# A minibinder against a flavin reductase

The starting design is a 67-residue minibinder, made of two helices joined by a loop, set against a flavin reductase from Alphaproteobacteria. Every structure and binding outcome here is computed, not measured.

Target: MVDEKVPFAHAPNAIDDGENVTANDFWALLGQRVVGSTIVTVDGAGGPAGFLGLSASHVTSTPPTMVVSIDGKTSACAEIRRQRRFAINYLPATSQNLVDLFSGKAGVKGASRFSEGDWTSLKTGCPIYRDALGAADCQVEEIFDRHGVAIVLGRVVATMIKEDGIPLVHYHGRIVAFDQNGITI

Starting design: SPVEIVLKLRKIVLDALQKEADAIKESADDDSQDGGYPEMVRVGRKIAFFKRKFSELEKYYEEKEKQ

Folding the sequences together gives this model.
Amino acid sequence: MVDEKVPFAHAPNAIDDGENVTANDFWALLGQRVVGSTIVTVDGAGGPAGFLGLSASHVTSTPPTMVVSIDGKTSACAEIRRQRRFAINYLPATSQNLVDLFSGKAGVKGASRFSEGDWTSLKTGCPIYRDALGAADCQVEEIFDRHGVAIVLGRVVATMIKEDGIPLVHYHGRIVAFDQNGITI
Amino acid sequence: SPVEIVLKLRKIVLDALQKEADAIKESADDDSQDGGYPEMVRVGRKIAFFKRKFSELEKYYEEKEKQ
Repeated sequence: MVDEKVPFAHAPNAIDDGENVTANDFWALLGQRVVGSTIVTVDGAGGPAGFLGLSASHVTSTPPTMVVSIDGKTSACAEIRRQRRFAINYLPATSQNLVDLFSGKAGVKGASRFSEGDWTSLKTGCPIYRDALGAADCQVEEIFDRHGVAIVLGRVVATMIKEDGIPLVHYHGRIVAFDQNGITI
Repeated sequence: SPVEIVLKLRKIVLDALQKEADAIKESADDDSQDGGYPEMVRVGRKIAFFKRKFSELEKYYEEKEKQ
């Protein structure tokens, strides 16, 4: 017998209010994703730049390659195109103040967001957050433009990791408590 | 009818929430990713919640009208 299974029943919590998934429906869905919070940075011609990055992911380890989606209108995007480099900084839970500072909601812009004692460098010169749990220092390999977004492939050329620490995590669009003994499932 | 009232309330509430979503995007500065990712998620979840609640109310009153 060919194992042609009966189609799965329609999901009970489906949102069936139109022919297309709306932007609002998409945002509601993304709220179900647990996301480690990052600051994506670049050393720009007028000083350091960066933004709260919630889209960073790996592509492959051979060679070590990351991908980040960057809104094309951001000043950081322009600098990443010019400089052909960027860094990804994985935030500890103790650095929640950086979320507002780099999300575009704090009213502070540009290089003034980068306190001298808090940022270091690795190979490319991109800002590396001193207290990050980990950082990937990247050279841009390729950029694809889609829907006003830059999809940036970065070849990882240097790394930093911290053995201990509690990650800063977003869930449901909020910073959530992270138990010191791990995540409860 | 109760169904017509539910549909009118649905439009009022969802239109107000859409205005909130639009305001979040408009207040985002040039350094915002996607118009303010955490806030867009929160408003999107609010919209999804009310869509579900109004759907439940519509079904309830549609069944009641058949009785």

The binder's second helix lies across the target's W27 and its H170 to R174 stretch. The binder's loop reaches toward the target's D71, S75 and S103. Toward the edges, binder Q18 hydrogen-bonds to target N24, and binder K51 forms salt bridges with target D17 and D25. Each mutant is built on the best design so far and compared with it.

## The loop and the edge of W27

The first mutation is M40->R, at a second-helix methionine that packs against the target's W27. For this binder, it is predicted to be binding-neutral. The arginine still rests on W27, probably because its long stem can stand in for methionine. The starting design stays.

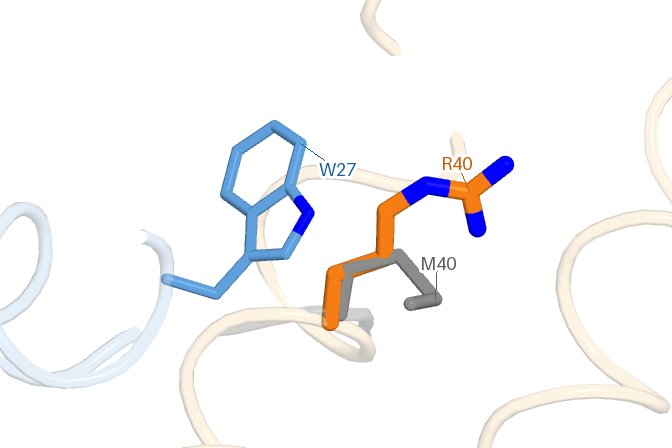
M40->R beside the target's W27, with the old side chain in gray, the new one in orange and target residues in blue. The close-ups each come from a single predicted structure, whose polar contacts are dashed; a bond that most other predictions lack is treated as absent in the text.

D30->N removes the charge from a loop residue that only grazes the target's K73, T74 and S75. This doesn't appreciably move predicted binding. The asparagine just brushes T74 and S75, so the charge seems to matter little here. The mutation is not kept.

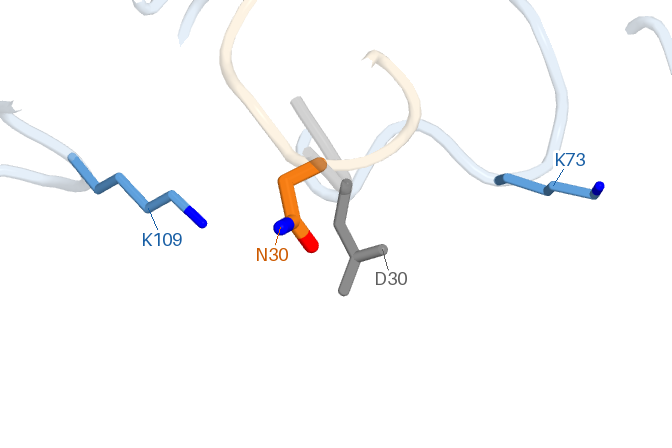
D30->N with the target's K73 and K109.

Q33->G and M40->L come together. Loop residue Q33 packs against the target's F51, I70 and D71 and hydrogen-bonds to the backbone of S69 and D71, while M40 rests on W27. The mutant is likely a better binder, and becomes the best design so far. G33 makes a backbone-to-backbone hydrogen bond with target D71, and L40 keeps the W27 contact. The binder's D34 leaves W27 but also no longer sits near the like charge of D71. Glycine may let the loop settle more comfortably, though the two mutations' effects cannot be separated.

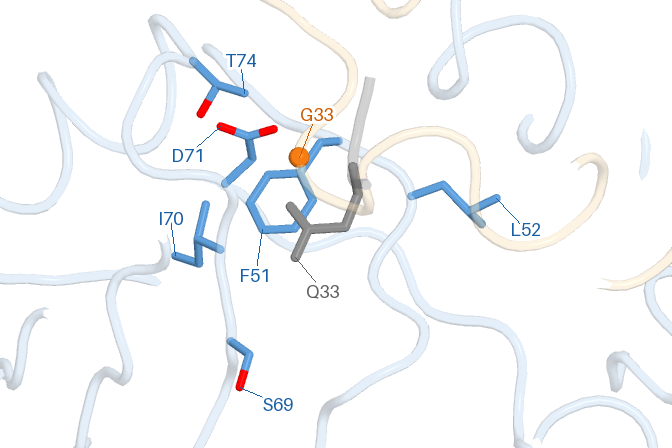
Q33->G with the target's F51, S69, I70 and D71.

## The patch around W27 and L30

Y37->I and V41->Y move an aromatic ring one turn along the second helix. Y37 packs against the target's W27, L30 and L54 and hydrogen-bonds to R33; V41 sits against the target's W27, L30, G31, H172 and G173. Predicted affinity is lower, and the pair is dropped. I37 makes no lasting contact, while Y41 reaches target L54 but loses H172. A ring at 41 apparently does not replace the one at 37.

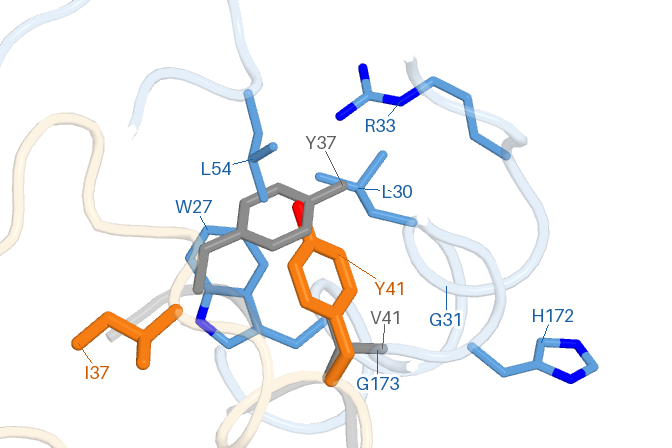
Y37->I and V41->Y with the target's W27, L30, R33, L54 and H172.

V41->P changes that same valine alone. If it is made, the binder is expected to bind far worse, so valine stays. Proline retains the target's W27, G31 and G173 but loses L30 and H172, and the binder's P38 slips off target L54 and G173. Proline lacks a backbone NH, so it may distort the helix as well as fit the site less fully.

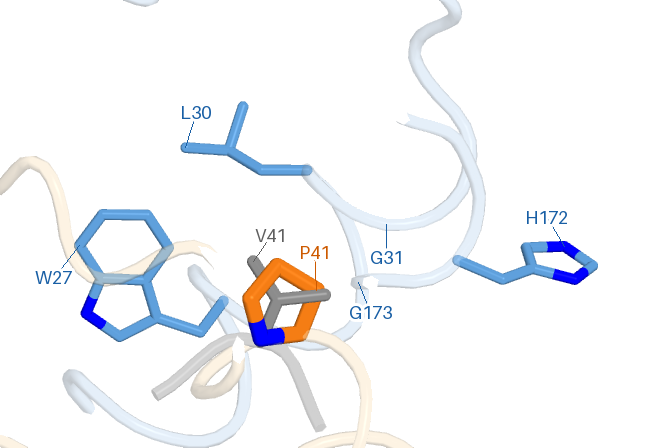
V41->P with the target's W27, L30, G31, H172 and G173.

D34->V replaces a loop aspartate that lightly touches the target's F51, L52 and L54, and V41->L lengthens the valine between target W27 and G173. There is reason to expect much weaker binding, and neither is kept. The complex cannot be modelled with confidence, so there are no new contacts to read. Leucine could crowd the target's glycines, but the loop mutation could also be responsible.

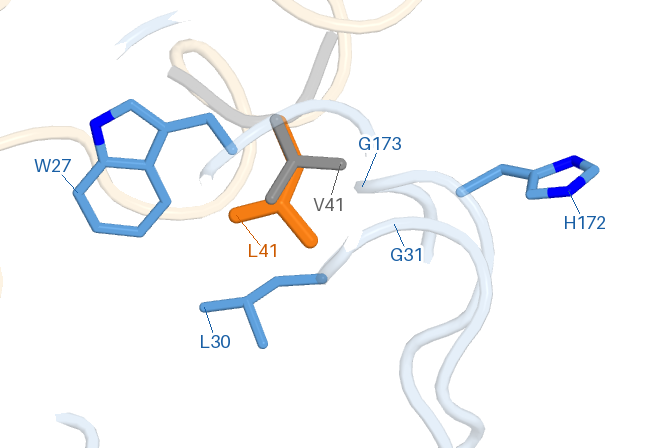
V41->L with the target's W27, L30, G31, H172 and G173.

The next mutant combines D30->L, Y37->W and L40->V. D30 now has a backbone hydrogen bond with the target's S75, Y37 lies on target W27, L30 and L54, and L40 touches W27. For this binder, the set is predicted to hinder binding, and is discarded. L30 and V40 of the binder preserve their predecessors' contacts, but W37 finds no stable hold, and the G33 bond to target D71 disappears. The tryptophan is the likeliest cause: its larger ring may not fit where tyrosine does.

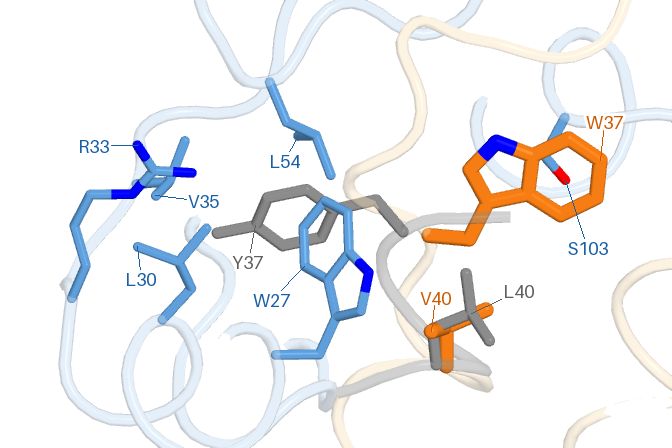
Y37->W and L40->V with the target's W27, L30, R33 and L54.

## Between L52 and H170

D34->T alters the loop residue that skims the target's F51, L52 and L54, while A48->G trims a second-helix alanine just within reach of target I15 and A28. Together they impair predicted binding and are not carried forward. T34 packs against target L52, but G48 has no steady partner and the G33 bond to target D71 is lost. Glycine tends to destabilize helices, which may contribute.

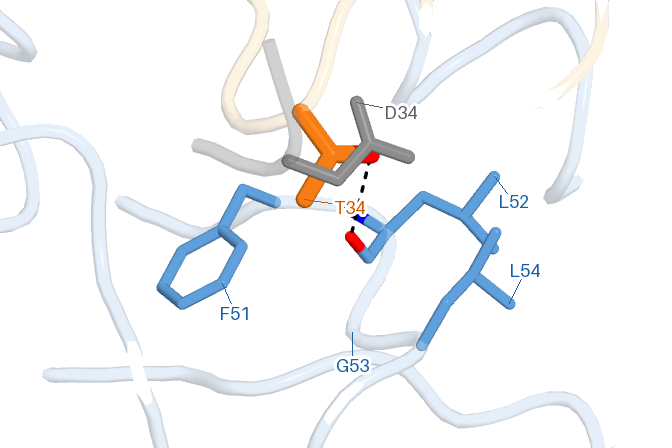
D34->T with the target's F51, L52, G53 and L54.

P38->N replaces a proline near the start of the second helix that packs against the target's L54, H170 and G173. This is likely a better binder, and it becomes the best design so far. N38 hydrogen-bonds to target H170 and packs against G173 and R174. In the loop, the G33 bond to target D71 goes, but D29 meets target G104, and D31 and S32 bond to the backbone of target S75 and L52, respectively. A short amide seems to suit the histidine, and removing proline may also let the loop reseat.

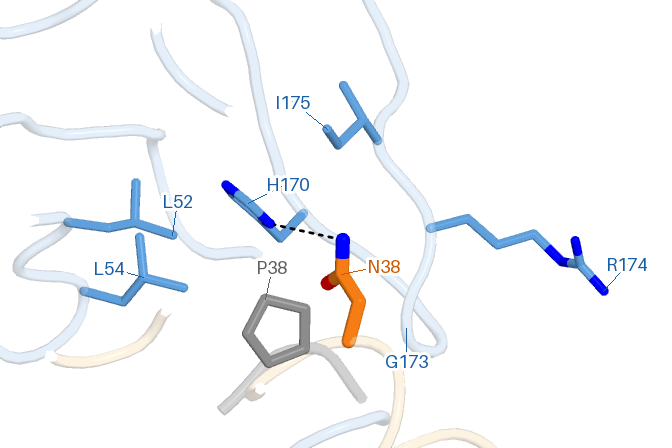
P38->N with the target's L54, H170, G173 and R174.

## The loop and the start of the second helix

D30->P, G36->A and E62->Q are made together. D30 is only in glancing contact with the target's K73 and T74; neither G36, at the end of the loop, nor E62, far along the second helix, touches the target consistently. Predicted affinity is higher, and all three enter the best design so far. The P30 backbone hydrogen-bonds to target T74, and the adjacent D29 gains a salt bridge with target K109. A36 and Q62 remain out of contact. Proline and alanine may stiffen the loop in a useful shape, but no single mutation can be credited.

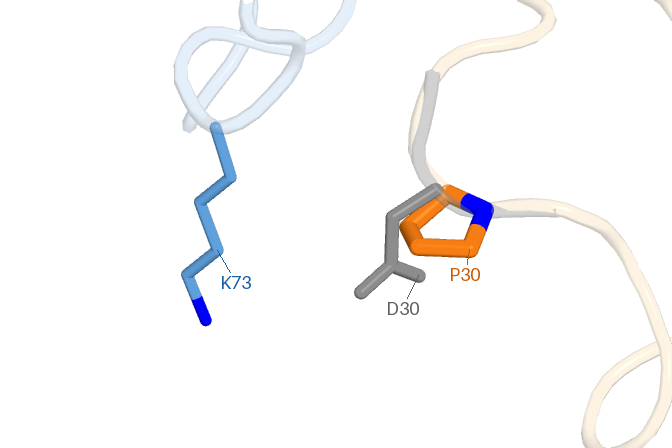
D30->P with the target's K73.

S32->T, N38->Q and R45->L follow. S32 makes a backbone bond with the target's L52 and packs against S103, N38 bonds to target H170, and R45 lies on target A28 and H172, hydrogen-bonding to the latter. With these mutations the binder is expected to bind worse, so they are set aside. T32 keeps the serine's contacts. Q38 trades the H170 bond for one to the backbone of target I175, and L45 keeps the packing without the hydrogen bond. Losing the bonds to the histidines is a plausible cause, along with the loop's lost holds on target T74, G104 and K105.

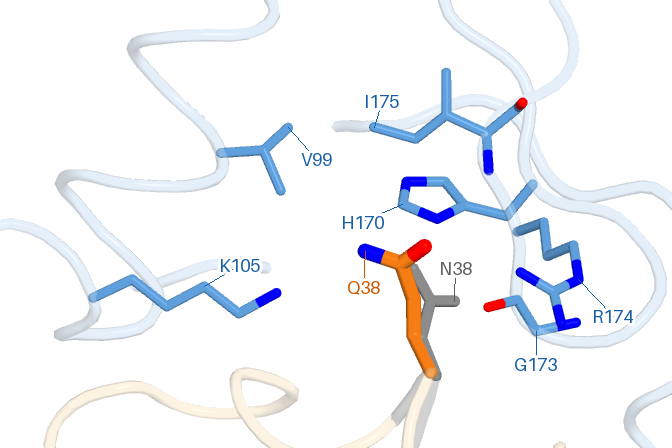
N38->Q with the target's H170, G173, R174 and I175.

N38->L and E39->Q replace the binder's hydrogen-bond partner for target H170 and its salt-bridge partner for target K105. There is reason to expect weaker binding, and the pair is dropped. L38 packs against H170 and G173 but cannot bond through its side chain, Q39 makes no regular contact, and the binder's G35 loses its backbone bond to K105. Either position could account for the decline.

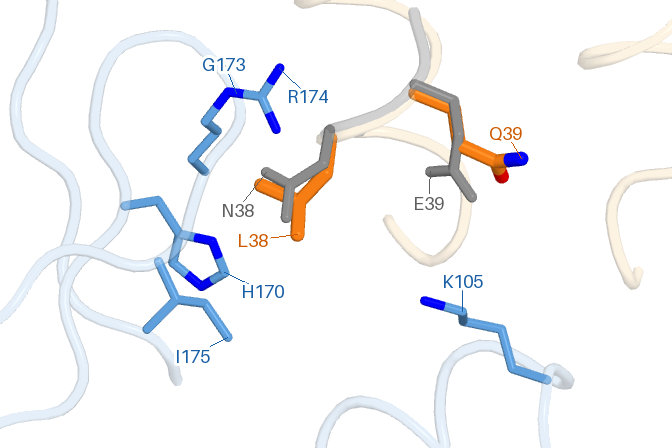
N38->L and E39->Q with the target's K105, H170 and G173.

S32->M alone enlarges the loop serine that sits between the target's L52 and S103. For this binder, it is predicted to hinder binding, so serine stays. Methionine spreads over the target's F102, S103, G104 and K109, but the backbone bond to L52 is gone. The binder's D29, P30 and D34 also lose their contacts with target G104, T74 and L52, respectively. The larger side chain appears to gain its packing by displacing the loop.

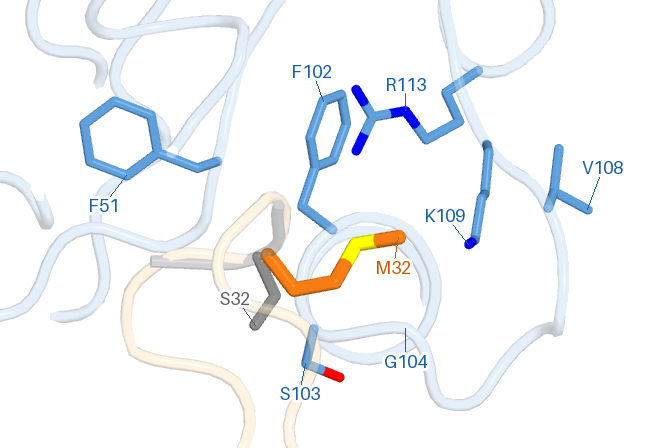
S32->M with the target's F102, S103, G104 and K109.

N38->W is paired with E39->Q, again at the residues that engage the target's H170 and K105. The pair impairs predicted binding and is not kept. W38 retains a hydrogen bond to H170 and packs widely, reaching target L52, L54 and V99. However, the salt bridge and the G35 bond to K105 vanish, and the binder's V41 shifts from target W27 to L30. The ring may nudge the helix, although Q39, shared with the leucine mutant, could explain both results.

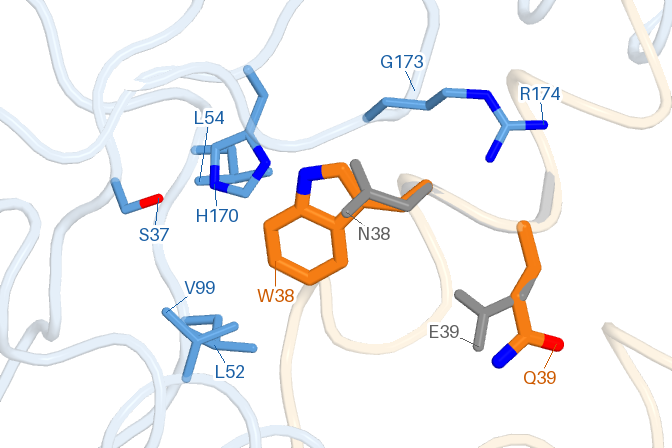
N38->W and E39->Q with the target's L52, L54, V99 and H170.

S32->F, G35->Q and N38->Y enlarge three residues: S32 against the target's L52 and S103, G35 with its backbone bond to target K105, and N38 against target H170. This is likely a far poorer binder, and it is discarded. Like methionine, F32 covers target F102 to G104 and K109 while the loop loses its holds on L52 and T74. Q35 touches target S103 in place of K105, and Y38 still bonds to H170. The combined bulk probably pushes the loop out of position.

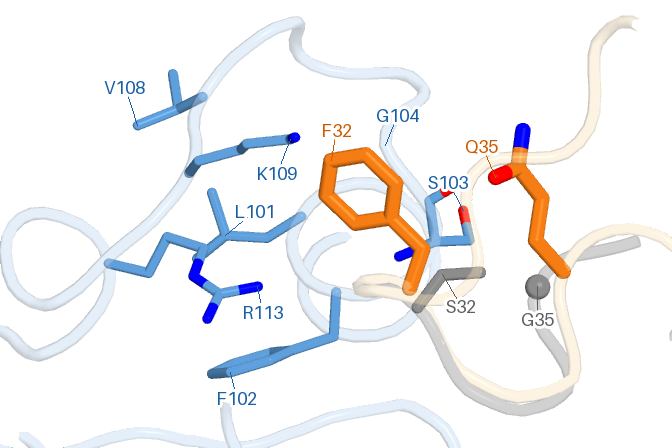
S32->F and G35->Q with the target's F102, S103, G104 and K109.

## What the target wants

The best design overall carries D30->P, Q33->G, G36->A, P38->N, M40->L and E62->Q. It is predicted to bind far better than the starting design, with a confidently modelled interface.

Final design: SPVEIVLKLRKIVLDALQKEADAIKESADPDSGDGAYNELVRVGRKIAFFKRKFSELEKYYQEKEKQ

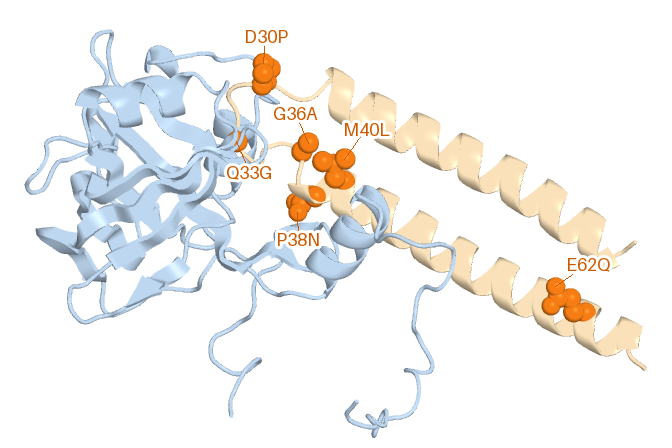
The final complex, with the target in pale blue, the binder in pale orange and side chains that differ from the start as orange spheres.

On the binder's second helix, the predictions favor tyrosine at 37 and a compact valine at 41 against the target's W27 patch. Proline at 41 is strongly disfavored; other replacements at these positions also fare poorly, though always alongside further mutations. Position 40 accepts several side chains on W27. At 38, a short polar asparagine facing target H170 is preferred, and no mutant with a larger residue there matches it. The results are also consistent with keeping E39 for target K105 and R45 for target H172.

In the binder's loop, the predictions favor a small residue at 32 and, less directly, P30, G33, D34, G35 and A36, in a loop that holds the target's L52, T74 and K105 largely through backbone bonds. The binder's Q18, D29, D31, R42, I47 and K51 also contact the target but are untested. The main thing to avoid is bulk that adds packing at the cost of the loop's hydrogen bonds.